# Designing a minibinder against Cmr5

The target was the CRISPR type III-B/RAMP module-associated protein Cmr5 from Thermoprotei.

Target sequence: MEPKSSSEKEATLYSWAFRTGMIMLRQLEQIYGDNADKRLYTQLLTLRSEELPARFRRQLANMLIEMRPGEISFPPEVREERIWSIDEYYRYSTAILAGFYDAIRKWREDKEKEKQKESEGGAPSG

Starting binder: SLDEEFLRLYRQARAARDRLRAAEESGEASPEEIQAISDEKNRLAEAALDVFFKIQRERDRRRRRQ

Predicted starting complex, target first:
């Protein structure tokens, strides 16, 4: 079986980050309400494209201890003991950030739709 | 077992995180005390992550056999 190409790994990491971001937003919403997206966004600010791999592992560890253990998993690409090259780190962290940012965007859109439904359903009409 | 080891480390890391928050909020802890608690929290969290990765690799191996 052929190993995954670089673009396949990027897609896997993106999808993982999107799903994980949605799970994290649900948990953060239980604590911070409508500010859940701001809390997640603050955590993501430390995952810039120029961050060292050691900071990435520390961020994964901090995510793990903040979440319920049964609600998070990590794809093989981040679990491997192989050290990512600088180019791999750049591309893969970019894909991860895109996934988390898209989860935030999706969550915000869902909240806006909920507000529209409440406004339509709560407004009396003639 | 790996599950027991993970839960022990996970709980210790969260306890250290709670101690860190309390020390920061008190305003009475020295910078050296804050750093020491922070280092311990990070060490425990990273150890927990390593065990969690081992558990996940074992689960993935079992799935591929099925």
């Amino acid at each position: 079986m052929e190993p995954k190409s670089s673009s396949e790994k990027e897609a896997t990491l993106y999808s993982w980050a999107f799903r994980t971001g949605m799970i994290m937003l649900r948990q953060l919403e239980q604590i911070y309400g409508d500010n859940a997206d701001k809390r997640l966004y603050t955590q993501l600010l430390t995952l810039r494209s120029e961050e060292l791999p050691a900071r990435f592992r520390r961020q994964l560890a901090n995510m793990l201890i903040e979440m319920r253990p049964g609600e998070i998993s990590f794809p093989p690409e981040v679990r491997e003991e192989r050290i990512w090259s600088i180019d791999e780190y750049y591309r893969y962290s970019t894909a991860i950030l895109a996934g988390f940012y898209d989860a935030i965007r999706k969550w915000r859109e869902d909240k806006e739709k909920e507000k529209q439904k409440e406004s339509e359903g709560g407004a009396p009409s003639g | 077992s790996l599950d027991e080891e993970f839960l022990r480390l996970y709980r210790q890391a969260r306890a250290a995180r709670d101690r860190l928050r309390a020390a920061e909020e008190s305003g009475e802890a020295s910078p050296e005390e804050i750093q020491a608690i922070s280092d311990e929290k990070n060490r425990l969290a990273e150890a927990a992550l390593d065990v969690f990765f081992k558990i996940q690799r074992e689960r993935d191996r079992r799935r591929r056999r099925q």

All structures and effects on binding below are a model's predictions, plausible estimates that were never measured.

## The patch around target I65

The first mutant carried A45→V in the binder's second helix and ranked far lower than the starting design. A45 had rested against target A61 and I65, whereas the valine mutant could not be placed on the target with confidence. Valine branches close to the backbone, and its extra methyl groups probably found no room between the helices.

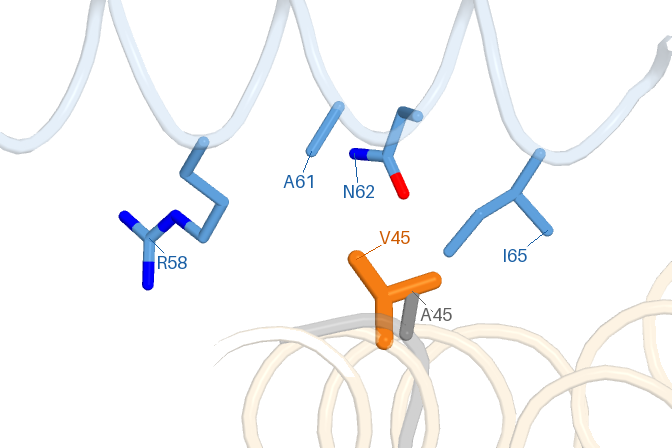
A45→V beside target R58, A61, N62 and I65, with the old side chain gray, the new one orange and target residues blue. Throughout, dashed lines are the polar contacts of just the one model drawn; the discussion ignores those that don't recur across predictions.

Y10→D, in the first helix, brought a large predicted loss. The tyrosine had lain against target I65 and P69 and formed a hydrogen bond to the backbone of M67. With aspartate, no reliable binding mode emerged. A short, charged side chain presumably could neither cover this nonpolar surface nor reach that backbone.

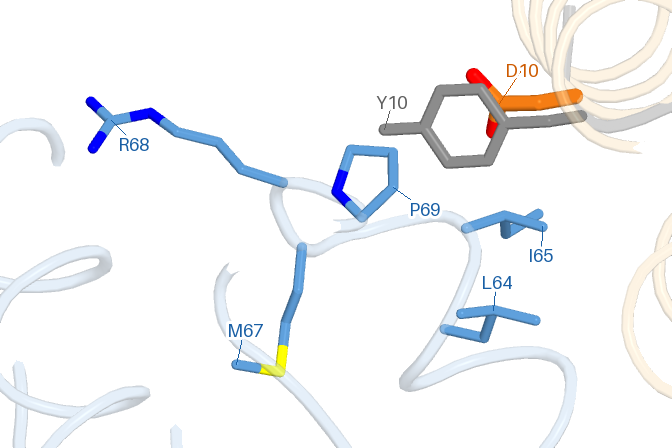
Y10→D, overlaid on the earlier pose, with target L64, I65, M67, R68 and P69.

## The target's loop from P69 to F74

With F52→Q in the second helix, the modelled interface improved. The phenylalanine had contacted target L64, I72 and F74. Glutamine still touched L64 and F74 and added a hydrogen bond to the backbone of I72, suggesting that a long side chain with a polar tip suited this loop edge. Elsewhere, binder R57 came against target E81, but also near the like-charged R79. Q52 was carried forward.

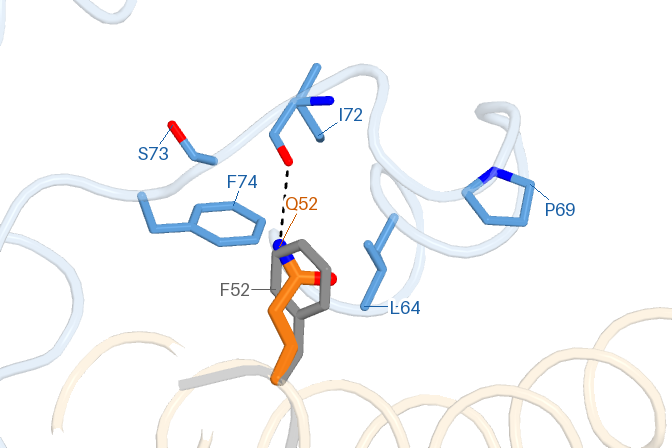
F52→Q with target L64, P69, I72, S73 and F74.

F6→Y was computed to be strongly unfavorable relative to the best design so far. In that design, F6 of the first helix leaned on target L64, but the mutant's placement was uncertain. Tyrosine adds only a hydroxyl, which may have been crowded or buried without a hydrogen-bonding partner.

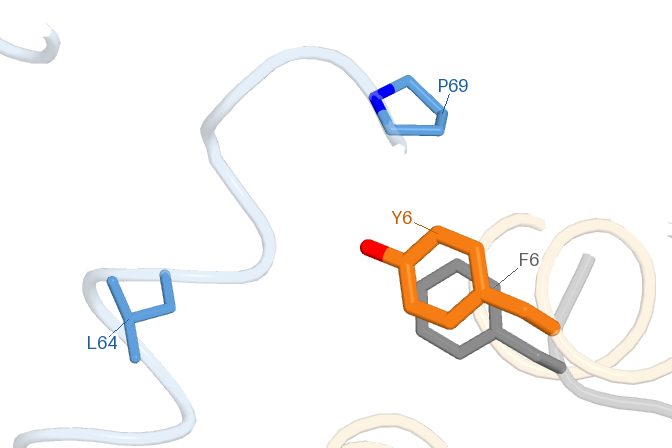
F6→Y with target L64 and P69.

The Y10→T mutant ranked much lower. The tyrosine's packing on target I65 and P69 and its bond to the M67 backbone gave way to an ill-defined complex. Threonine is uncharged and retains a hydroxyl, so the likely shortcoming it shared with aspartate was a lack of reach and ring surface.

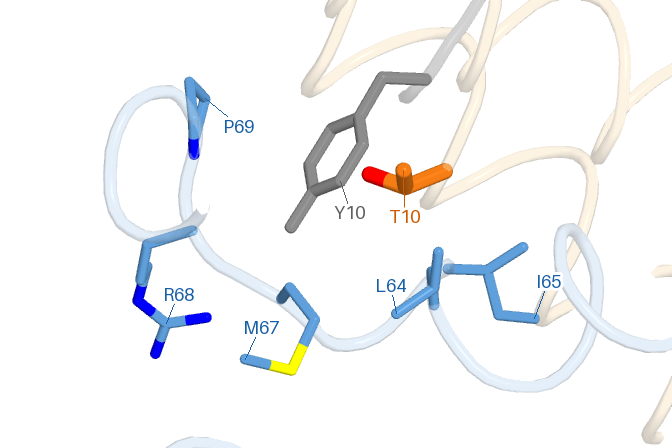
Y10→T with target L64, I65, M67, R68 and P69.

Q56→R, in the second helix, was predicted to bind much more weakly. Glutamine had touched target S73 and R79 and hydrogen-bonded to the F74 backbone. Arginine kept only the R79 contact, putting positive charges side by side. Hydrogen bonds from binder Q52 and R57 to the backbones of target I72 and R79, respectively, also disappeared. Repulsion plausibly disturbed this whole end of the interface.

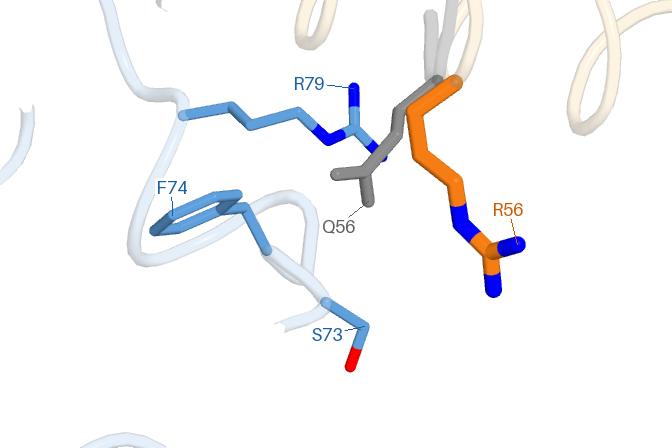
Q56→R with target S73, F74 and R79.

## The helix face at target A61

A large predicted loss followed A45→E. Alanine had fitted against target A61 and I65, while glutamate left the model without a convincing complex. It probably brought both excess bulk and a charge into a tight nonpolar space.

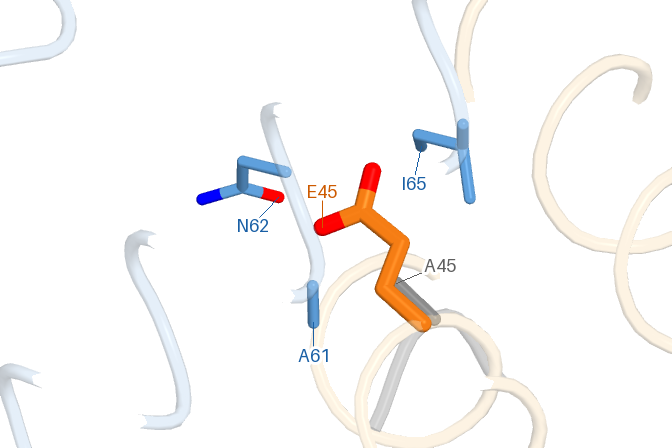
A45→E, overlaid on the earlier pose, with target A61, N62 and I65.

A45→V, now tested in the design carrying Q52, again ranked far lower. No dependable arrangement replaced alanine's contact with target A61 and I65. Since valine is nonpolar, size or shape seemed enough to spoil this site even without a charge.

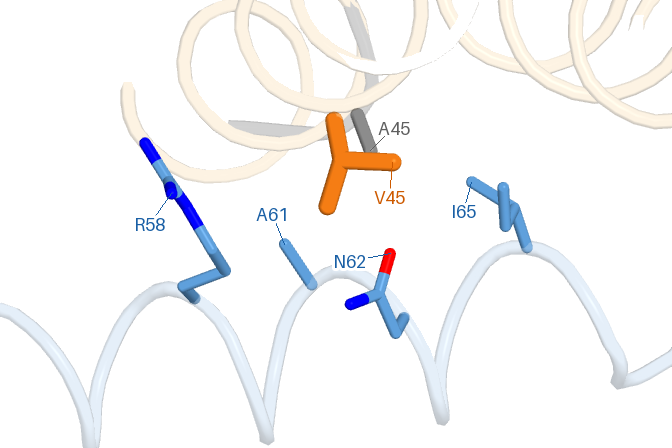
A45→V, overlaid on the earlier pose, with target R58, A61, N62 and I65.

## Between target F74 and R79

Q56→D gave a predicted gain. Like glutamine, aspartate touched target S73 and R79 and hydrogen-bonded to the F74 backbone. Its negative charge may have complemented R79, although no salt bridge between them appeared.

Other contacts shifted too. Binder F6 regained contact with target P69, and binder R57 packed against target R79 while losing its bond to that residue's backbone and its contact with E81. Binder Q52 lost its hydrogen bond to target I72, so that bond was apparently dispensable. D56 joined Q52 in the best design so far.

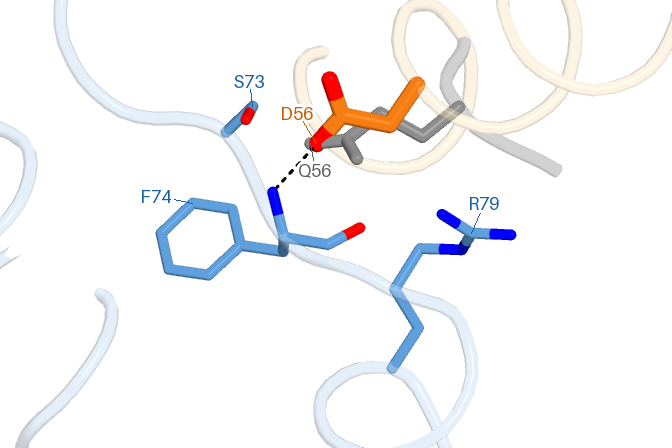
Q56→D with target S73, F74 and R79.

The modelled interface deteriorated sharply with Q52→N. Glutamine had still packed against target L64 and F74, but the asparagine mutant had no well-defined position on the target. Asparagine offers the same amide on a shorter stem. Both phenylalanine and glutamine had reached L64 and F74, so length probably mattered.

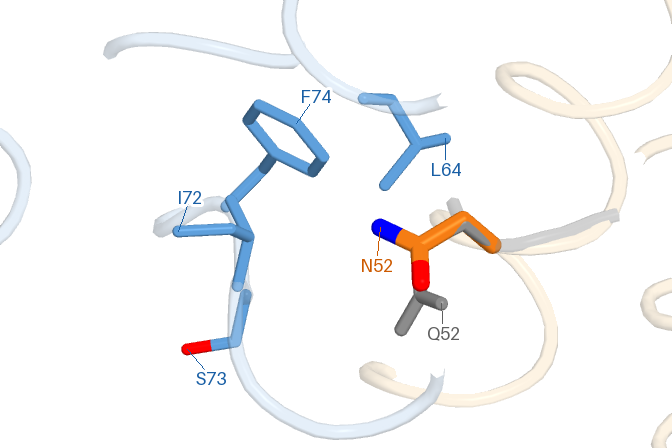
Q52→N, overlaid on the earlier pose, with target L64, I72, S73 and F74.

## Along the target helix from R58 to I65

E46→R, in the second helix, was computed to be highly unfavorable. The glutamate had formed a salt bridge with target R58, and after the charge reversal the model could not settle on a complex. An attraction had presumably become a repulsion, in an area that also held target R57.

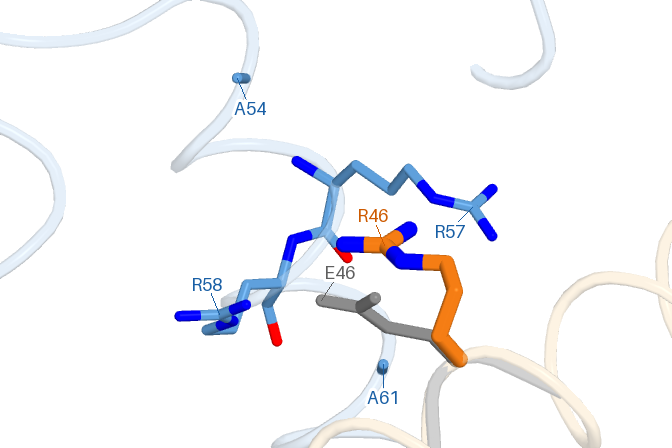
E46→R, overlaid on the earlier pose, with target A54, R57, R58 and A61.

The A48→I mutant ranked well below the best design so far, by a large margin. Alanine, also in the second helix, had only grazed target L64, and isoleucine merely brushed L64 and I65. The added bulk bought no substantial packing, but these contacts did not explain the size of the loss.

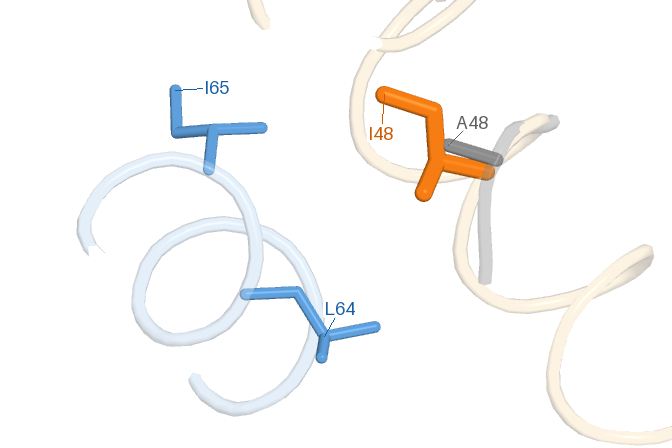
A48→I with target L64 and I65.

## Polar and nonpolar contacts at F74 and I65

D56→L was predicted to bind more weakly. Leucine packed on target F74 and R79, but lacked aspartate's S73 contact and its hydrogen bond to the F74 backbone. Binder Q52 also came away from target L64, and binder R57 traded its packing on target R79 for a salt bridge with E81. A nonpolar side chain of similar size seemed a poor replacement for the polar one.

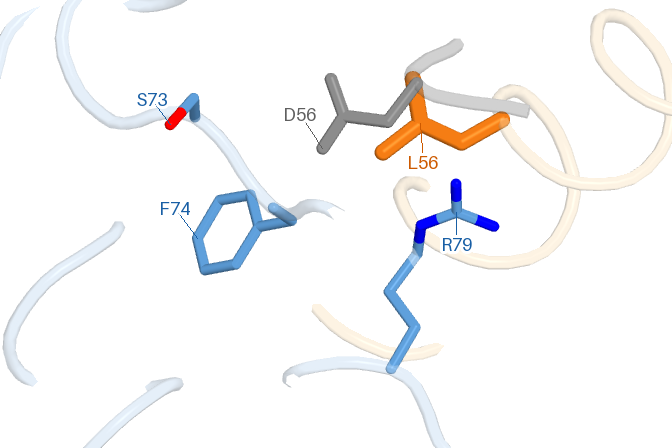
D56→L with target S73, F74 and R79.

For A13→S, in the first helix, the predicted loss was large. Alanine had sat against target I65, whereas serine yielded no trustworthy placement. Its hydroxyl may have been costly to bury against isoleucine, and serine also favors helices less than alanine does.

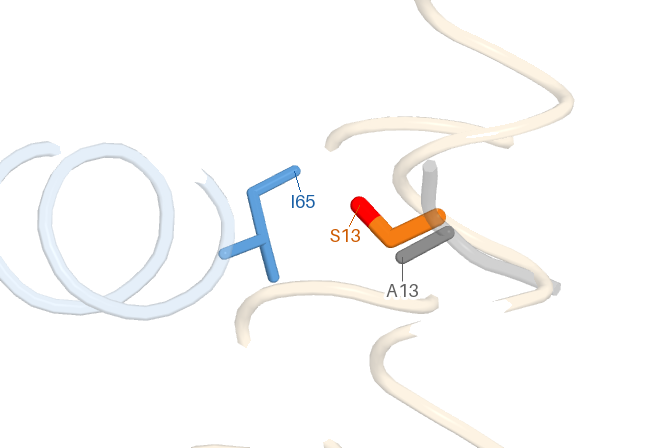
A13→S, overlaid on the earlier pose, with target I65.

A45→E, repeated in the design carrying both Q52 and D56, ranked far lower once more. The close fit to target A61 and I65 again gave way to an uncertain complex. The substitutions farther along the helix had evidently not relaxed the preference for a small residue here.

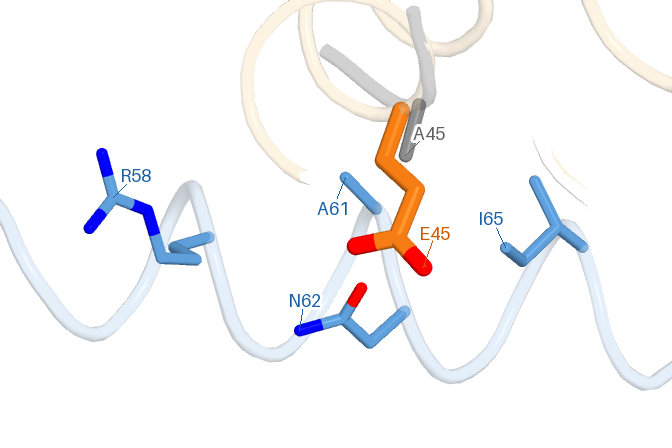
A45→E, overlaid on the earlier pose, with target R58, A61, N62 and I65.

## The rim near target S73

D56→G was computed to be unfavorable. Glycine lost the contact with target S73 and the bond to the F74 backbone, and barely reached R79. Binder R57 moved away from target R79 and formed a salt bridge with E81, which did not compensate. Arginine, leucine and glycine at position 56 all lacked the F74 hydrogen bond that glutamine and aspartate made, suggesting that it was important. Glycine may also have loosened the helix.

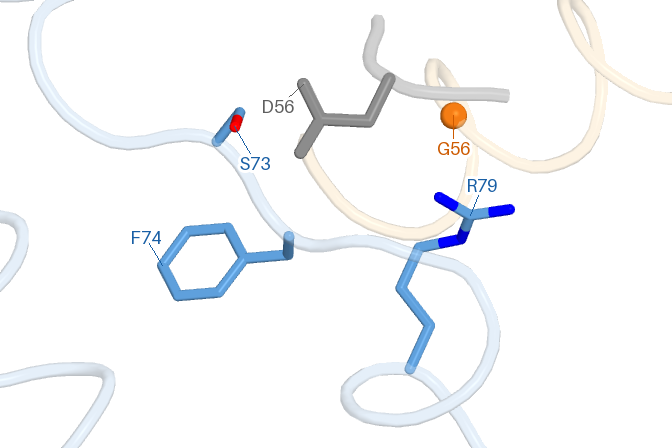
D56→G with target S73, F74 and R79.

With R59→I, toward the end of the second helix, came a large predicted loss. The arginine had only skimmed target S73, yet the mutant could not be positioned reliably. So faint a contact did not account for the result.

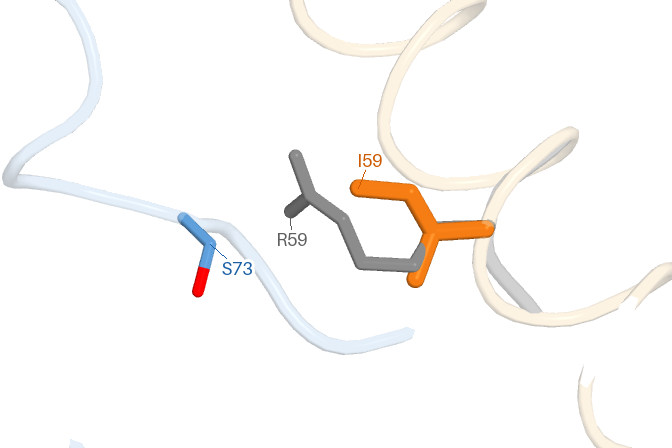
R59→I, overlaid on the earlier pose, with target S73.

## The interface as a whole

The best design overall carried F52→Q and Q56→D. It ranked far higher than the starting design, and its interface was predicted with confidence.

Final binder: SLDEEFLRLYRQARAARDRLRAAEESGEASPEEIQAISDEKNRLAEAALDVQFKIDRERDRRRRRQ

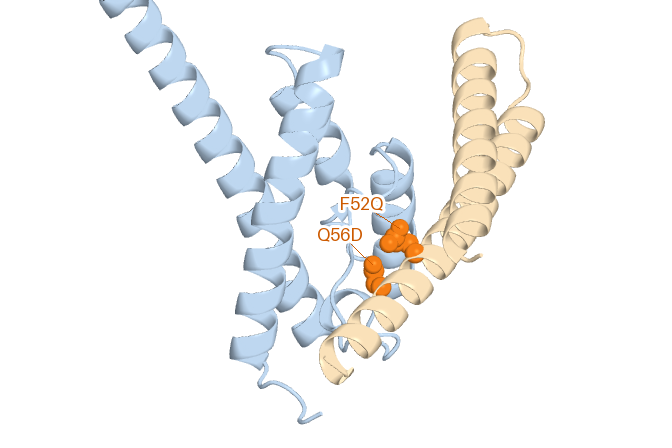
The final complex, with the target pale blue, the binder pale orange and the side chains that differ from the start as orange spheres.

The predictions favored a closely fitted nonpolar core over target A61, L64, I65 and P69. This meant phenylalanine at binder position 6, tyrosine at 10 to cover the surface and bond to the target's M67 backbone, and alanines at 13 and 45. Binder L49 and F53 also packed against target F74, though neither was varied.

Around that core, the predictions favored polar side chains of suitable length and charge: glutamine at binder position 52, aspartate at 56 near the target's F74 backbone and R79, and glutamate at 46 facing target R58. Untested salt bridges also joined binder R17, D50 and D60 to target E66, R57 and R79, respectively.

The changes to avoid, by these predictions, were added bulk at binder position 45, added hydroxyls at 6 or 13, short side chains at 10 or 52, leucine or glycine at 56, and positive charge at 46 or 56. Isoleucine at the lightly contacting positions 48 and 59 was also disfavored, for reasons that remained unclear.